Side-chain replacements in a minibinder against a bacterial ester cyclase

The starting design was a helical minibinder of 91 residues, modelled with its second and third helices lying against the N-terminal region of a bacterial ester cyclase. All structures and binding outcomes here were predicted by computation, and none came from an assay.

Target: MMRSDLRKQCLAAFIQAVWDEGRVDAADDYIAEAYVIHHDPGDPWHGQTLDRAGFKDRVRQSRAAFPHQRFATQGLFADGDSVVMTWLWRGTHAADLPGFPATGQTIHMSGATVYMFDADDRLTGHWQITDRLGVYQQLQRGRQETSPAS

Starting binder: SEAMEKIESVFERLLKNRSMRDVEIFVSAVKDEDIDRESLRSILKSLGLSEEEQKQLVDAVFEFREENKDNPENISEWLDKLIDRIREVQS

In silico complex, binder last:
Amino acid sequence: MMRSDLRKQCLAAFIQAVWDEGRVDAADDYIAEAYVIHHDPGDPWHGQTLDRAGFKDRVRQSRAAFPHQRFATQGLFADGDSVVMTWLWRGTHAADLPGFPATGQTIHMSGATVYMFDADDRLTGHWQITDRLGVYQQLQRGRQETSPAS
Amino acid sequence: SEAMEKIESVFERLLKNRSMRDVEIFVSAVKDEDIDRESLRSILKSLGLSEEEQKQLVDAVFEFREENKDNPENISEWLDKLIDRIREVQS
Repeated sequence: MMRSDLRKQCLAAFIQAVWDEGRVDAADDYIAEAYVIHHDPGDPWHGQTLDRAGFKDRVRQSRAAFPHQRFATQGLFADGDSVVMTWLWRGTHAADLPGFPATGQTIHMSGATVYMFDADDRLTGHWQITDRLGVYQQLQRGRQETSPAS
Repeated sequence: SEAMEKIESVFERLLKNRSMRDVEIFVSAVKDEDIDRESLRSILKSLGLSEEEQKQLVDAVFEFREENKDNPENISEWLDKLIDRIREVQS
């Protein structure tokens, strides 16, 4: 029980430092040497095991179009070596994605992530479901509204 | 405020050699409006603080929160300044 309190705050601090603020090198303090993406459909790294360099590259690439993003934690639920985070996310579409030139619009996403911890309270991986269809639909509406005639 | 100065003095003395992860965990815990005294003390124990250090910081944090209960933004703003100062010292 007391360990779950620490892990919840460790997770919250990790999300803020690495994902919200984009301090990618801070990940070295939070993640284990091997990080497993057990399940994350639609993510290019789904099912892979990443080392720390690979994890940091994933964060850089995933944040590239949305450098001004924020997670809003909705719930944190601990059981065993896992903490489940339910969350809302918003980001400004500030750089091009393939097929989606930047529009400056705010994109909203939601999801739930199970984060796993080792005995040193470092993150070893995740299992995630996100509303990627909703994000895609928002990107399509933004592109239709801002697409010039060629 | 007096509570802010007490927290800052104790924090700087106790955490000057702590990792940024530990500092960020502490900051996250203080920002958590739902955390109680027992949970905060447990987190500090896990970060390796002595029982006296735990008591000093818990008391100071909860005094600070009581002083700012009508203006919770002050807590977040102060914590952001504190973490920035620690990053400067450690860099």

On the binder's second helix, R21 hydrogen-bonded to the backbone of target D29 and D121, and E24 engaged target R23 and Y30. Binder I25 rested on target L6, Q9 and C10, while binder S28, A29 and D32 hydrogen-bonded to that same Q9. The third helix covered target M2, D5 and L6, and binder R87, on the fifth, formed a salt bridge with target E21. Each trial altered the incumbent, the best design so far.

Trial 1 made the replacements D32N+K45E. Binder D32 had hydrogen-bonded to target Q9, and K45 had no lasting contact. The variant ranked worse and was discarded. N32 only grazed Q9, and E45 made no steady contact. A neutral amide is a weaker hydrogen-bond acceptor than a carboxylate, which may explain the loss, although the two replacements were not separated.

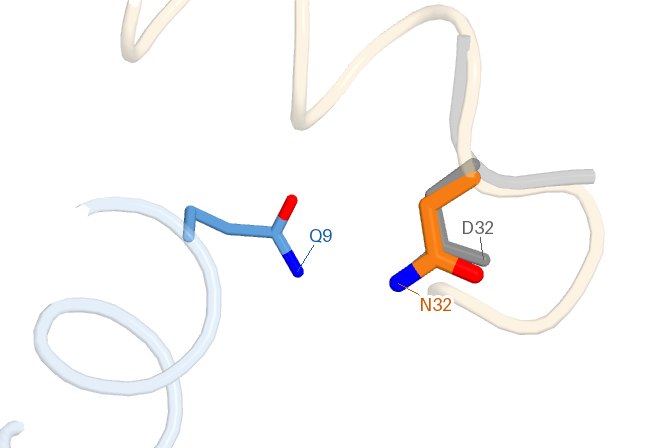
Binder D32N near target Q9, with the old side chain in gray, the new one in orange and the target in blue. Only one of the repeated predictions is pictured each time, with dashes for its possible hydrogen bonds; the description keeps to bonds found in a majority of the models.

Trial 2 combined K45E+S46L on the third helix, where S46 lay against target L6 and K45 was free. Predicted affinity increased, and this became the incumbent. L46 reached target M2 and R3 as well as L6, while E45 merely brushed M2. Leucine probably covered this largely nonpolar patch better than the small, polar serine, though a contribution from E45 could not be excluded.

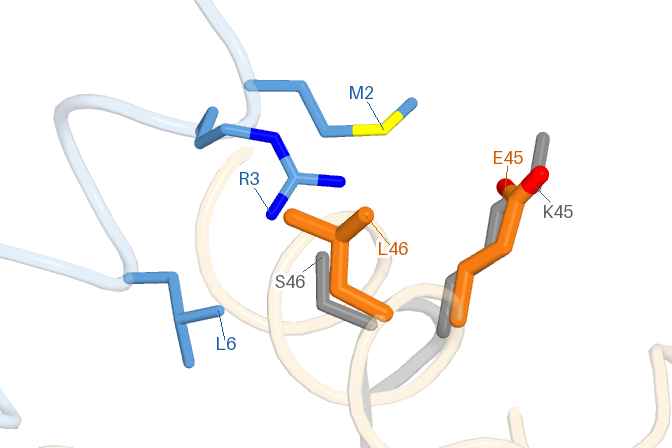
Binder S46L and K45E beside target M2, R3 and L6.

In trial 3, I25F changed the binder residue seated on target L6 and C10. The variant ranked far worse and was dropped. No reliable binding arrangement emerged, suggesting that the site required a close fit that an aromatic ring could not provide.

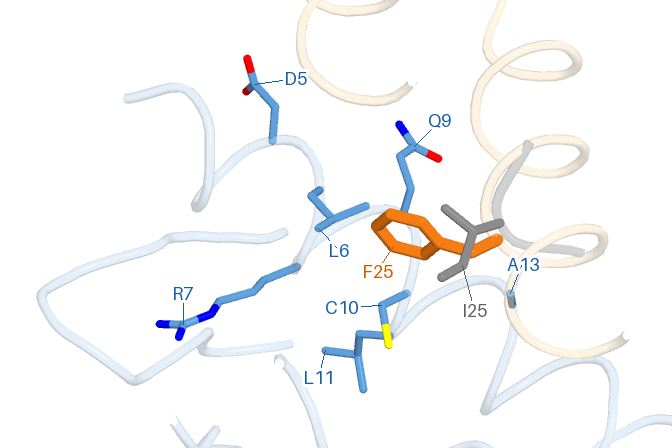
Binder I25F overlaid on the earlier pose, among target residues including L6, Q9 and C10.

Trial 4 introduced A3P+E52S at binder positions with no steady target contact. The ranking was essentially unchanged, and the incumbent stayed. Neither new residue engaged the target, and proline was presumably tolerated because it lay so near the start of the first helix.

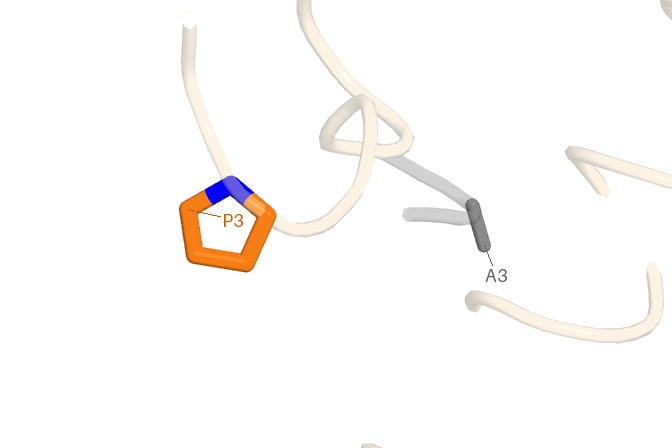
Binder A3P, with the old binder overlaid on the new pose and no target residue close enough to draw.

Trial 5 tested K31M+L47N. Binder K31 had lightly touched target Q16, and L47 had leaned on target L6. Predicted affinity decreased sharply, and the pair was rejected. The model could not place this binder with confidence. A polar amide against L6 was a plausible cause, but K31M may have shared the responsibility.

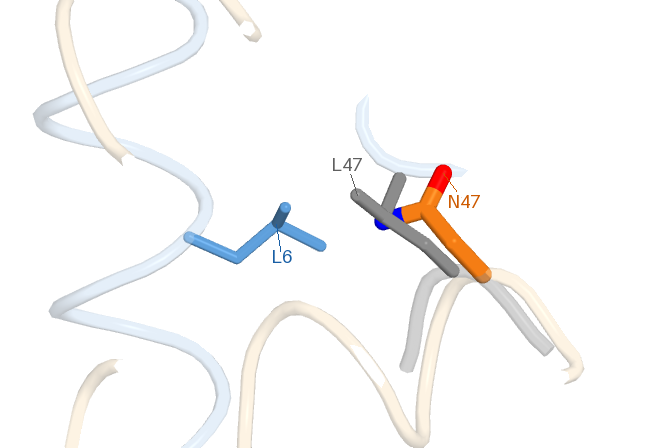
Binder L47N superimposed on the earlier pose beside target L6.

The replacement in trial 6 was E24L, at the binder glutamate that formed a salt bridge with target R23 and a hydrogen bond with Y30. The variant was predicted to bind much more weakly and was not kept. Its placement was uncertain. Leucine can make neither interaction, so the carboxylate had probably helped hold the helix in position.

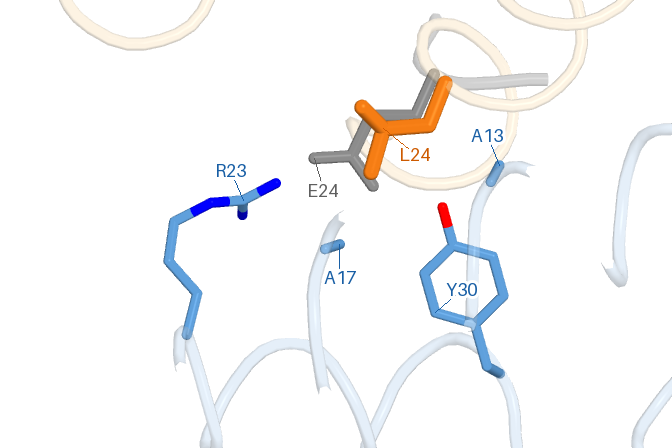
Binder E24L overlaid on the earlier pose, with target A13, A17, R23 and Y30.

Trial 7 paired S28G+I35T. Binder S28 had hydrogen-bonded to target Q9, which I35 only skimmed. The result ranked far worse, leaving the incumbent in place. No dependable complex was obtained. Glycine lacks the serine hydroxyl and tends to destabilize helices, and either effect, or the change at 35, could have mattered.

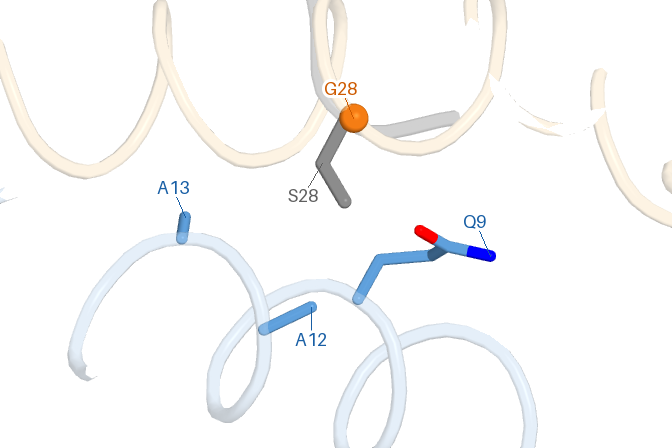
Binder S28G on the earlier pose, near target Q9, A12 and A13.

Trial 8 applied I25N+A29E. Binder I25 contacted target L6 and C10, while A29 sat against Q9 and hydrogen-bonded to it through the backbone. Predicted affinity decreased steeply, and both replacements were discarded. The binder's position was unresolved. Asparagine likely suited the nonpolar site poorly, and glutamate may have crowded Q9.

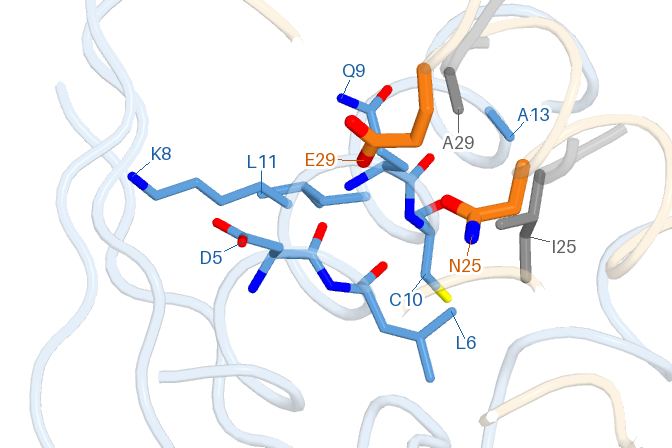
Binder I25N and A29E overlaid on the earlier pose, facing target residues including L6, Q9 and C10.

In trial 9, R21Y replaced the binder arginine that lay on target D29 and Y30 and hydrogen-bonded to the backbone of D121, close to the like-charged R122. It ranked far worse and was set aside. No convincing arrangement was found. Arginine's flexible reach and hydrogen-bond donors apparently outweighed any repulsion from R122.

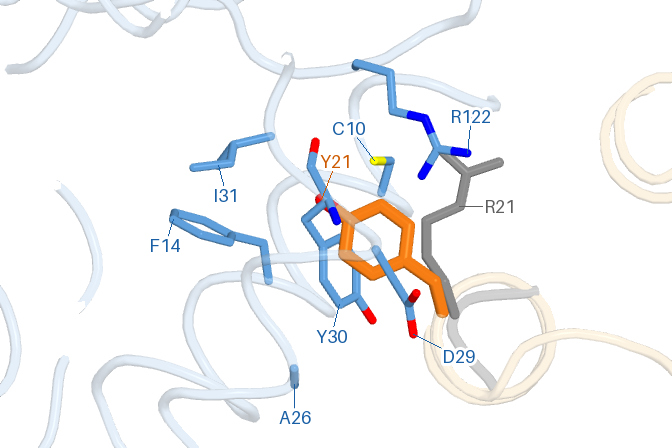
Binder R21Y superimposed on the earlier pose, with target residues including D29, Y30 and R122.

Trial 10 made D36T in a binder loop, at a position with no lasting target contact. Predicted affinity stayed about level, and the incumbent was retained. T36 also remained clear of the target. Binder E45 settled onto target M2 and binder R87 stopped resting on target R23, with little net effect.

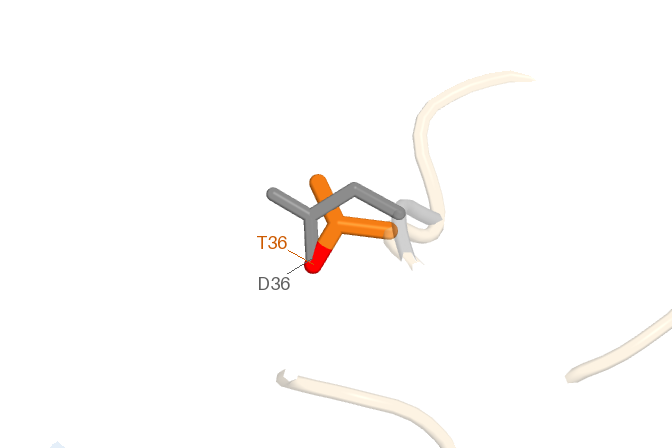
Binder D36T, with no target residue near enough to be shown.

Trial 11 introduced L49F at another binder loop position lacking steady target contact. This variant ranked better and became the incumbent. F49 did not engage the target either. Binder R21 no longer lay close to target R122, but that proximity returned in later models, so the contacts offered no clear explanation.

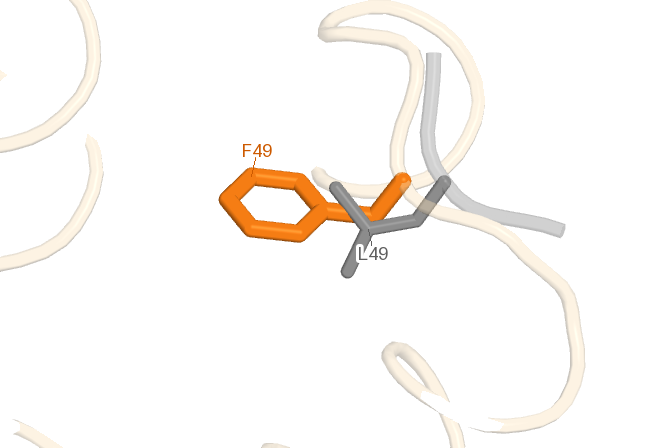
Binder L49F, with no target residue within drawing distance.

Trial 12 joined S42N+V61A. Binder S42 had rested on target M2, whereas V61, on the fourth helix, had no steady contact. The variant was predicted to bind more tightly, and both replacements were carried forward. N42 still lay on M2, A61 stayed away from the target, and binder I25 packed more consistently on target L6. A small adjustment in seating was possible, but neither replacement could be credited alone.

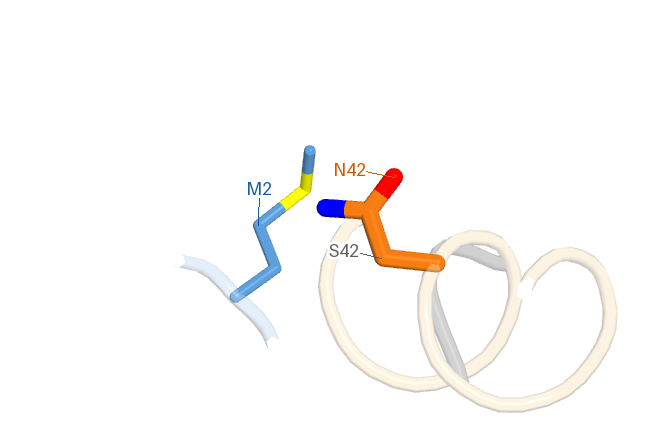
Binder S42N next to target M2.

Trial 13 tested R21H, where the binder arginine lay on target D29 and Y30 and bonded to the backbone of D29 and D121. Predicted affinity decreased greatly, and arginine was kept. H21 preserved the contacts with D29 and Y30 but lost the bond to D121, and binder I25 lost its packing on target L6. As with tyrosine, a ring seemed unable to reproduce arginine's reach to both backbone sites.

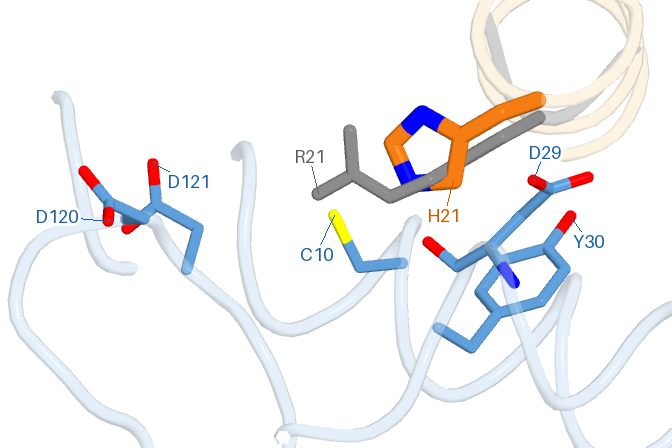
Binder R21H with target C10, D29, Y30, D120 and D121.

Trial 14 combined E24N+D80Y. Binder E24 engaged target R23 and Y30, and D80 hydrogen-bonded to target Q16 near the like-charged E21. The pair ranked far worse and was rejected. The binder shifted: N24 bonded to target D29 and lay on Y30, while Y80 bonded to target E21 and lay on E21 and R23. Binder R21 left target D29 and Y30 for C10 and a salt bridge with D121. These new contacts apparently did not compensate for those lost. Losing the R23 salt bridge was a likely cause, consistent with E24L, though the bulky tyrosine may have contributed.

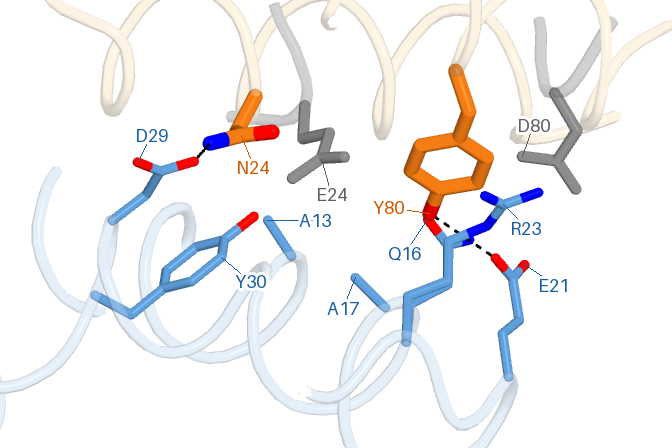
Binder E24N and D80Y among target residues including Q16, E21, R23, D29 and Y30.

Trial 15 made D32N+F62M. Binder D32 hydrogen-bonded to target Q9, and F62 had no steady target contact. The variant was predicted to bind far more weakly, so the incumbent stood. N32 again only brushed Q9, although binder I35 now leaned on it, and M62 made no lasting contact. The repeated loss of this hydrogen bond implicated D32N, but F62M might also have disturbed the binder's own packing.

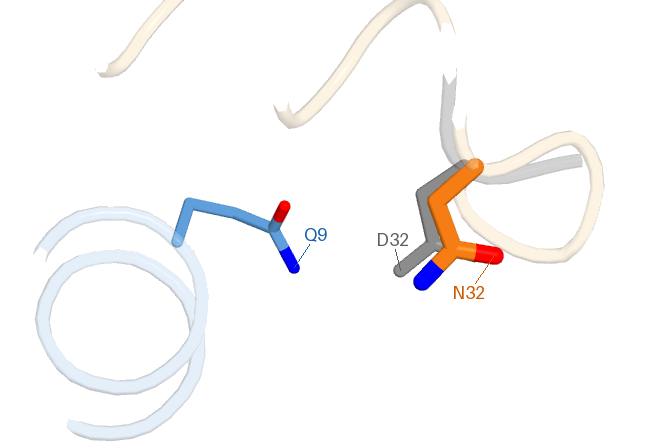
Binder D32N alongside target Q9.

Trial 16 introduced I25P+L46E, at binder residues covering target L6 and C10, and M2, R3 and L6, respectively. It ranked far worse and was not adopted. The complex could not be modelled confidently. Proline probably disrupted the second helix, and glutamate would have put a charge against a largely nonpolar patch.

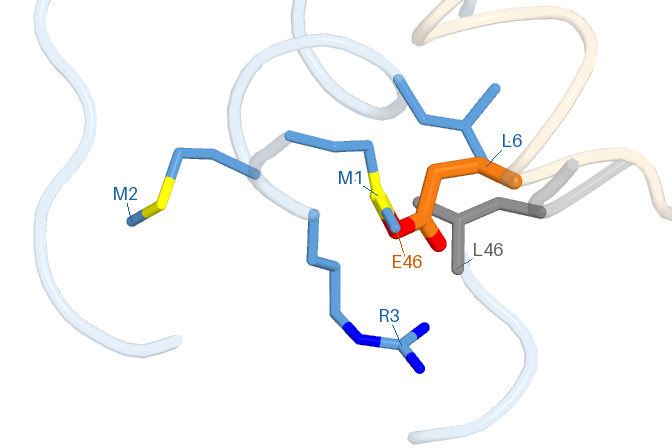
Binder L46E overlaid on the earlier pose, with target M1, M2, R3 and L6.

The best design was the incumbent from trial 12, carrying S42N+K45E+S46L+L49F+V61A. It ranked far better than the start, and its interface was predicted with confidence.

Final binder: SEAMEKIESVFERLLKNRSMRDVEIFVSAVKDEDIDRESLRNILELLGFSEEEQKQLVDAAFEFREENKDNPENISEWLDKLIDRIREVQS

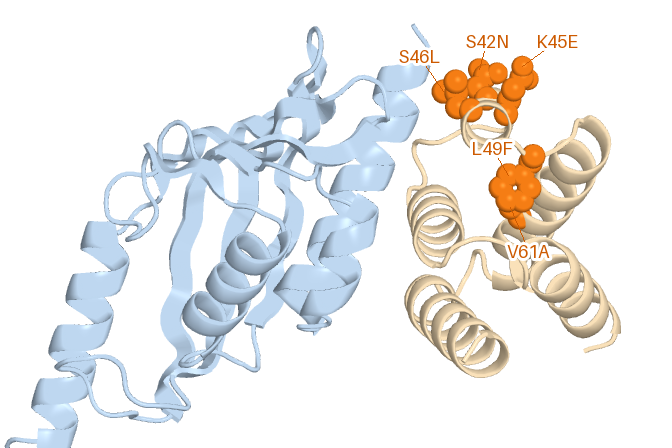
The final complex, with the target pale blue, the binder pale orange and side chains that differ from the start as orange spheres.

Against this target, the predictions favored aliphatic binder side chains around target L6: isoleucine at 25, which also reached C10, isoleucine at 43, and leucine at 46 and 47, with L46 extending to M2 and R3. They also favored arginine at binder 21 for the backbone of target D29 and D121, and glutamate at 24 for target R23 and Y30. Target Q9 was best served by binder S28, A29 and D32, although the evidence there came only from paired replacements. F49 and the N42/A61 pair were favored for less evident reasons. The changes to avoid were rings at 21 or 25 and loss of the carboxylate at 24, along with, less certainly, loss of the one at 32, polar replacements facing L6, and glycine or proline within the second helix.